Tuning a minibinder against a DUF6900 protein

The starting design is a 94-residue minibinder that sits against its target, a bacterial DUF6900 domain-containing protein, mainly through its second helix and first strand. All structures and binding outcomes here are computed, and none is measured.

Target: MTPRKPRTTKPARAPEATLERIASETLNIETLKTRNSDSLDFHDVPVWRLKEALEAAYQAGLSAASNPRSK

Starting design: SPKPLTFRVVGKDPNGNLVVLEIELEVEKISEKKLRELIERAKEFVKNNPFMARDVVFEAKSFARKILREVSPELAEIMKRLTAEHLEPLEAQQ

Structure prediction before any mutation:
Amino acid sequence: MTPRKPRTTKPARAPEATLERIASETLNIETLKTRNSDSLDFHDVPVWRLKEALEAAYQAGLSAASNPRSK
Amino acid sequence: SPKPLTFRVVGKDPNGNLVVLEIELEVEKISEKKLRELIERAKEFVKNNPFMARDVVFEAKSFARKILREVSPELAEIMKRLTAEHLEPLEAQQ
């Protein structure tokens, strides 16, 4: 018997708006949606911006998994 | 009509505020003169935000590849030369 989670289960996927904001602010990528074009879908990304984006996504995930008062 | 090429750099200043340099050039209007103007704006941006030098140089190199892909090899080479001459030394000063 798998235990049921309470009504406050975290999302299975990151909020798309959050990922889009992180990509825009740190990677200069306007959208993460596939545009079906190499010139629109392929981006140069320096490793220091990539690291910044990954850290931001990780922190956003921590915040989403915690209740609003878990600072 | 082709989509503009964008030169865009984002970072944070010492107070935590976002700083942005964004320049859009229409493919049909890209010229050596326009590239020199872009380079001057990038130089001024780095002078005001020295911590951004590495990101500006990276974006300039990436922009040259966009020019090579979508405009011409001649203008891409001009952009590469301007980047090496005017921006890369600013990065080395950091």

On the binder's second helix, Phe58 rests against the target's Asp44, Val45, Pro46 and Trp48. Binder Arg54 and Asp55 reach the target's Trp48, Asp55 also pairs with its Arg49, and binder Ser62 and Arg65 meet its Asp44. From the first strand, Arg8 holds the target's Asn28. Each design is made from, and compared with, the best so far, called the template.

We begin with S62P + E70Q, both in the second helix. Ser62 hydrogen-bonds to the target's Asp44, and Glu70 grazes its Ser39. For binding to the target, the pair is predicted to be harmful. No reliable bound arrangement emerges. Proline is the likelier culprit, since it removes the hydroxyl and disrupts helical hydrogen bonding.

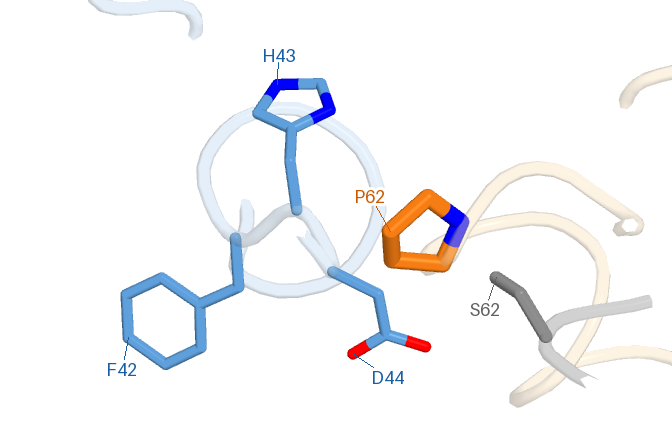
S62P, overlaid on the template's pose, near target Phe42, His43 and Asp44, with the old side chain gray, the new one orange and target residues blue. These views use one predicted model apiece and draw its polar contacts as dashes; the discussion ignores those that don't recur across predictions.

K3S + K33E changes a loop lysine near the target's like-charged Arg35 and a first-helix lysine with no lasting contact. Per the model, this probably leaves recognition of the target intact. Neither new residue engages the target, so the repulsion removed was presumably minor. The template stays.

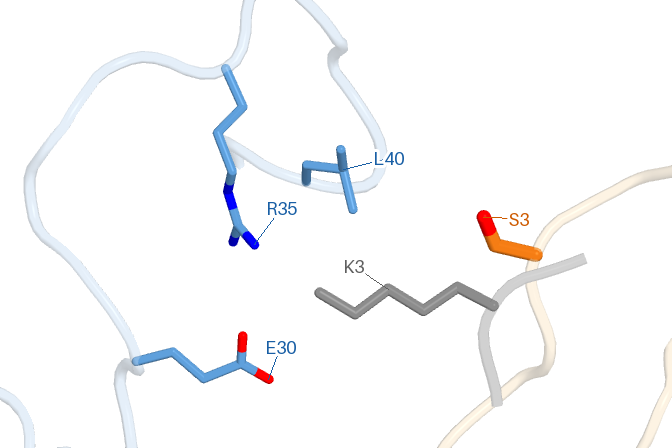
K3S with target Glu30, Arg35 and Leu40.

R8T + V10K alters the first strand, where Arg8 hydrogen-bonds to the target's Asn28 and Val10 only brushes its Asn28 and Arg49. One would expect this variant to bind more tightly than the template. Thr8 still lies against Asn28, and Lys10 makes a backbone hydrogen bond to Arg49. The strand may sit better, though the credit cannot be divided. This becomes the template.

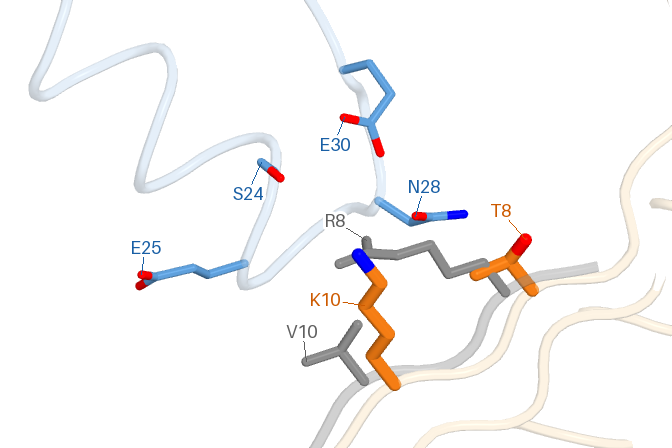
R8T + V10K with target Ser24, Glu25, Asn28 and Glu30.

D55Y + F58K replaces the aspartate that bonds to the target's Trp48 and Arg49, and the ring that covers its Asp44 to Trp48 stretch. If tested, it is predicted to come out far behind the template. The model cannot place it with confidence. Losing a salt bridge while putting a charge on a largely nonpolar patch is a plausible cause.

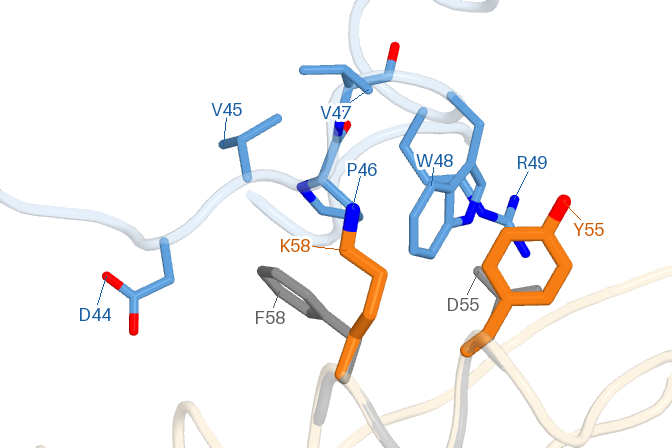
D55Y + F58K, overlaid on the template's pose, with target residues Asp44 through Arg49.

R54P + F58W changes the same ring, along with the arginine lying against the target's Trp48. With these in place, the target is modelled as engaged far worse than by the template. No dependable pose is found. Proline may distort the helix or tryptophan may be too large, and we cannot tell which.

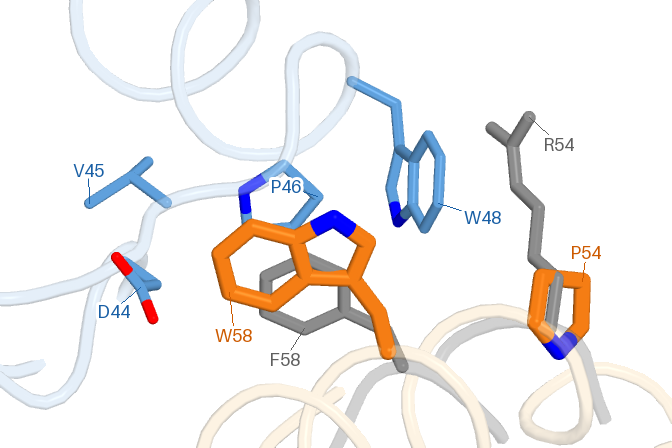
R54P + F58W with target Asp44, Val45, Pro46 and Trp48.

E59W + E70R replaces two glutamates of the second helix: Glu59 has no regular partner, and Glu70 skims the target's Ser39. As I read the prediction, this is a gain for binding. Trp59 packs against the target's Leu27, Asn28, Pro46 and Arg49, and Arg70 against Ser39. Binder Lys10 and Lys66 gain hydrogen bonds to the target's Ser24 and Phe42 backbone, respectively, while Asp55 loses its packing against Trp48. The broad indole probably covers surface that glutamate left unused. Both edits enter the template.

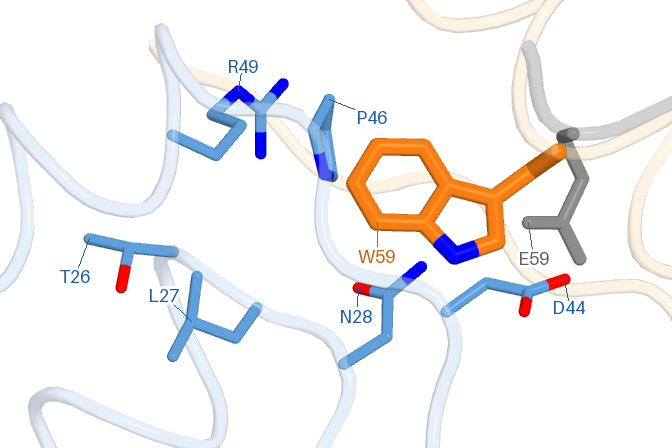
E59W with target Leu27, Asn28, Pro46 and Arg49.

V9R + D55E changes a strand valine that stays clear of the target and the aspartate bonded to the target's Trp48 and Arg49. For binding, the computed effect is very harmful, with no convincing complex. Glutamate keeps the charge but may overreach, and arginine could disturb the binder's own packing.

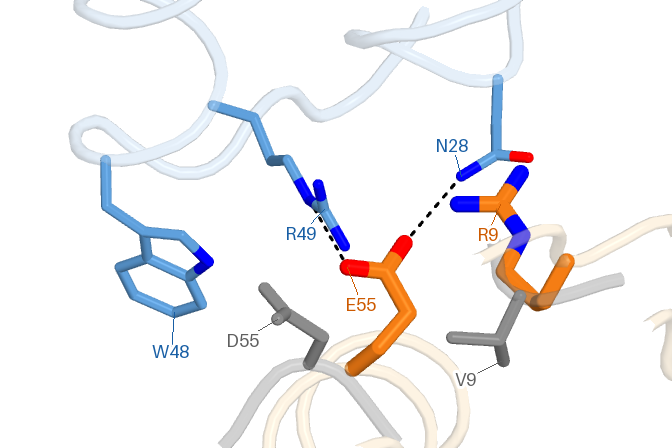
V9R + D55E with target Asn28, Trp48 and Arg49.

S62K + R65N swaps the serine that hydrogen-bonds to the target's Asp44 and the arginine that forms a salt bridge with it. Per the model, this probably impairs recognition severely. The binder's position becomes uncertain. Lysine could in principle pair with Asp44, so geometry seems to matter as well as charge.

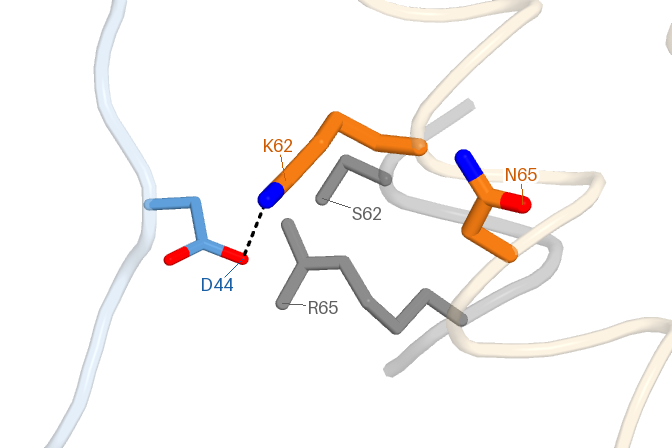
S62K + R65N with target Asp44.

K66E + R70T lies farther along that helix, where Lys66 touches the target's Phe42 backbone and Asp44, and Arg70 its Ser39. One would expect this variant to bind about as tightly as the template, which stays. Both positions lose contact, so they appear peripheral. That suggests Trp59 supplied most of the earlier gain.

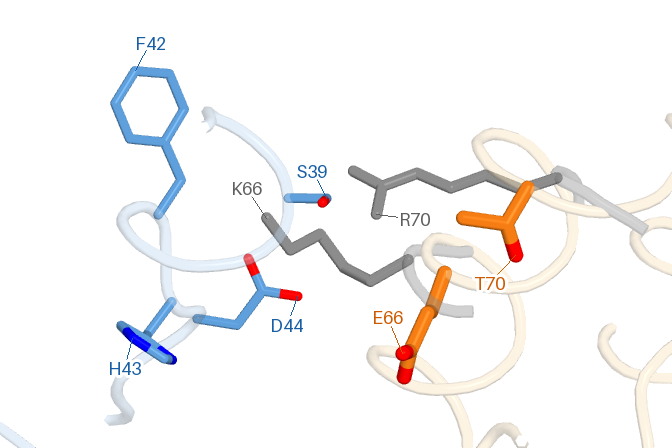
K66E + R70T with target Ser39, Phe42, His43 and Asp44.

V9I + K10L returns to the strand. Val9 has no stable contact, whereas Lys10 now bonds to the target's Ser24, Glu30 and, through the backbone, Arg49. If tested, this design should, by prediction, fall far behind the template. Ile9 just reaches Asn28. Leu10 keeps the backbone bond and leans on Glu25, but cannot replace the amine's bonds to Ser24 and Glu30, a likely cause. Binder Trp59 also loses much of its packing.

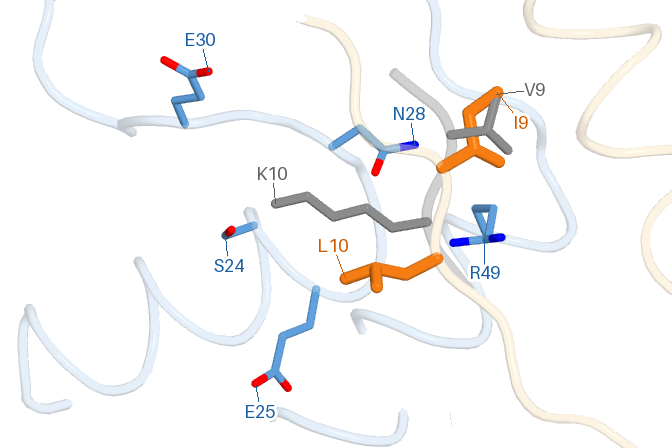
V9I + K10L with target Ser24, Glu25, Asn28, Glu30 and Arg49.

P4Y + F51H changes a first-strand proline and a loop phenylalanine, neither in steady contact with the target. With these in place, the target is predicted to be engaged better than by the template. The new residues make no steady contact either. Binder Lys10 adds packing against the target's Glu25, and Lys66 loses its bond to Phe42. The contacts do not explain the gain, but both edits are carried forward.

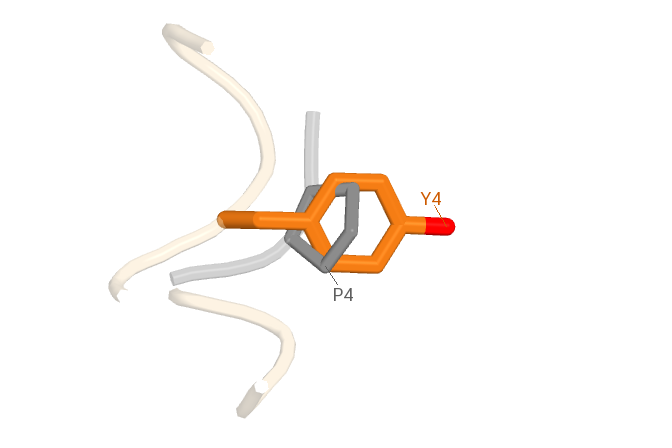
P4Y, with no target residue near enough to be drawn.

T8W + D55N replaces the threonine that holds the target's Asn28 and the aspartate paired with its Arg49. The way I see the prediction, this is a large loss for binding. Trp8 hardly reaches Asn28, and Asn55 keeps the Trp48 hydrogen bond but, being neutral, loses the salt bridge. Either could be responsible, and new contacts from binder Lys10 and Lys66 do not compensate.

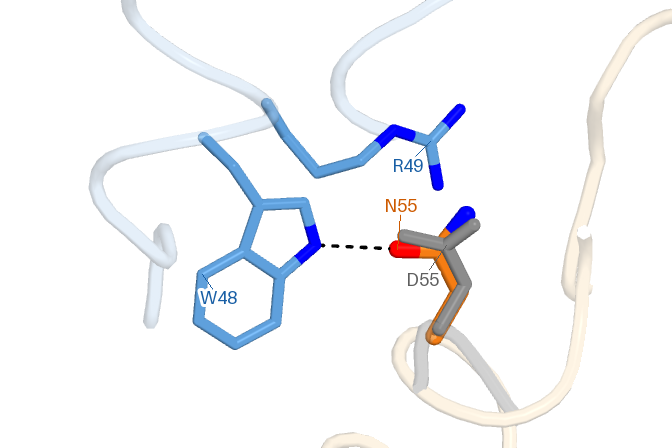
D55N with target Trp48 and Arg49.

K10R + R54Y changes the lysine reaching the target's Ser24, Glu25 and Glu30, and the arginine against its Trp48. For binding, the pair is computed to be harmful. Arg10 keeps the backbone bond to Arg49 but trades the other partners for Asn28, while Tyr54 only grazes Trp48. Positive charge alone apparently does not reproduce lysine's fit.

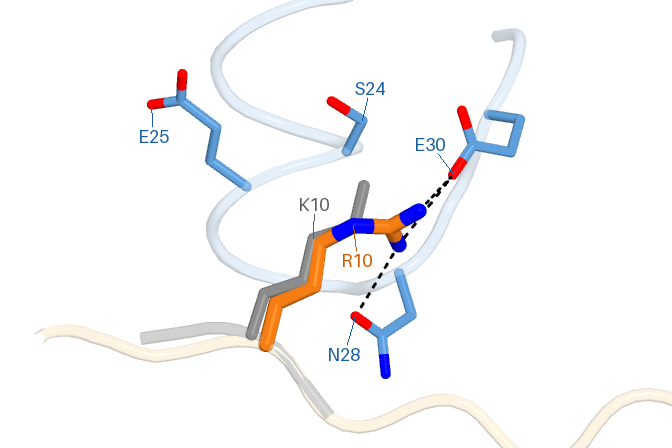
K10R with target Ser24, Glu25, Asn28 and Glu30.

M52D + D55Y alters a loop methionine at the fringe of the target's Arg49 and the aspartate bonded to Trp48 and Arg49. Per the model, recognition is probably much impaired. Asp52 remains marginal, and Tyr55 reaches the target's Thr26 backbone, Pro46 and Arg49 but loses aspartate's bonds. Binder Phe58 and Trp59 shed some packing, suggesting that the ring crowds its neighbors.

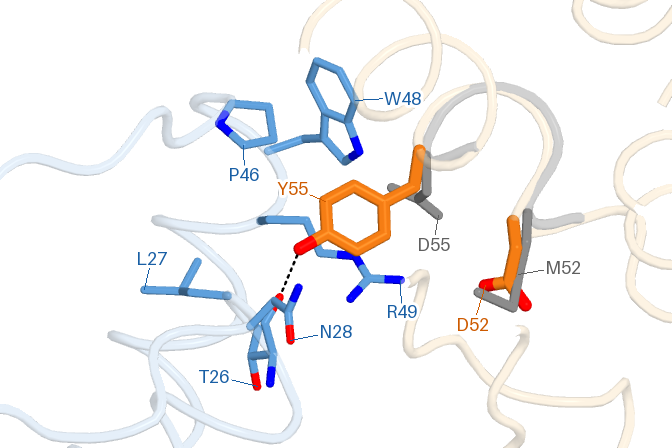
M52D + D55Y with target Thr26, Pro46, Trp48 and Arg49.

T8H + F58R replaces the threonine against the target's Asn28 and the ring over its Val45, Pro46 and Trp48. One would expect far weaker binding than the template's. No trustworthy pose results. Arginine plausibly suits this patch poorly, though His8 may contribute.

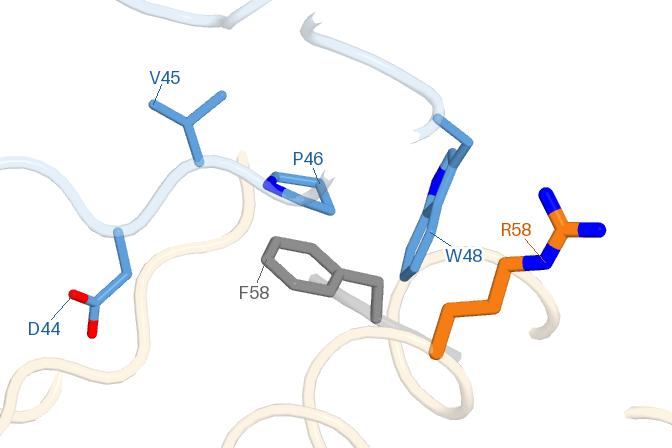
F58R with target Asp44, Val45, Pro46 and Trp48.

R54Q + D55E changes the helix neighbors that meet the target's Trp48 and Arg49. If tested, it is expected to trail the template by a wide margin. Gln54 still touches Trp48, and Glu55 keeps both hydrogen bond and salt bridge. However, binder Lys10 loses bonds to the target's Ser24 and Glu30 and its packing on Glu25. The longer acid may shift the binder, at a cost elsewhere.

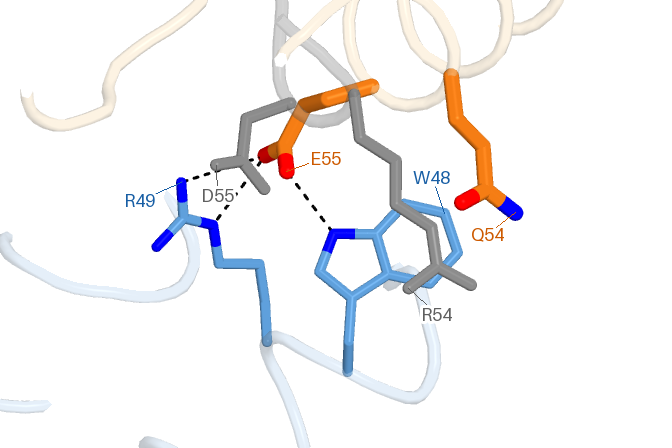
R54Q + D55E with target Trp48 and Arg49.

G11T + D55S replaces a strand glycine that skims the target's Arg49 and the aspartate paired with it. With these in place, modelled engagement is worse than the template's. Thr11 makes no lasting contact, and Ser55 retains only the Trp48 hydrogen bond. Binder Lys12 gains a salt bridge to the target's Glu25 but nears its like-charged Arg21. The missing charge at position 55 probably contributes.

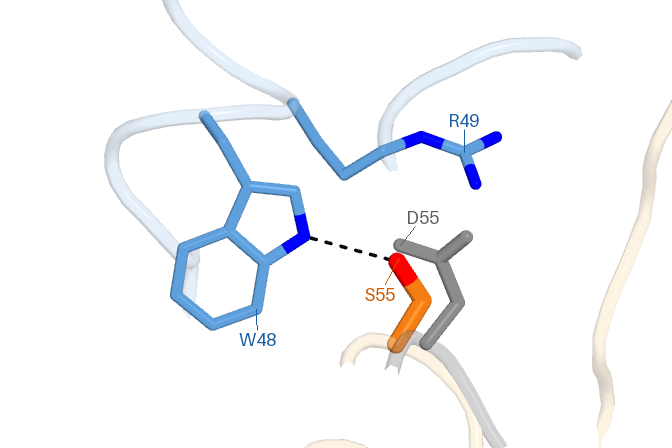
D55S with target Trp48 and Arg49.

The best design therefore carries P4Y + R8T + V10K + F51H + E59W + E70R. It has a confidently modelled interface and is predicted to bind far better than the start.

Final design: SPKYLTFTVKGKDPNGNLVVLEIELEVEKISEKKLRELIERAKEFVKNNPHMARDVVFWAKSFARKILRRVSPELAEIMKRLTAEHLEPLEAQQ

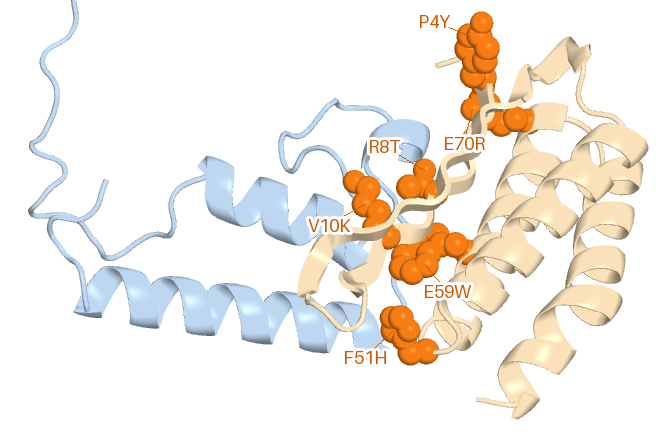
The whole final complex, with the target pale blue, the binder pale orange and side chains that differ from the start as orange spheres.

Because edits came in pairs, the lessons for single positions are inferences. The predictions favor an aromatic center on the binder, with Phe58 over the target's Val45, Pro46 and Trp48, and Trp59 against its Leu27, Asn28, Pro46 and Arg49. Around this they favor polar side chains of particular reach: Asp55 for the target's Trp48 and Arg49, Lys10 for its Ser24, Glu25 and Glu30, and Ser62 and Arg65 for its Asp44. Compact Thr8 suits the target's Asn28, and Arg54 lies along its Trp48, while binder positions 3, 33, 66 and 70 appear tolerant. The predictions disfavor proline in the second helix, positive charge at 58, large rings at 8, and replacing Asp55 or Lys10, even with residues of the same charge.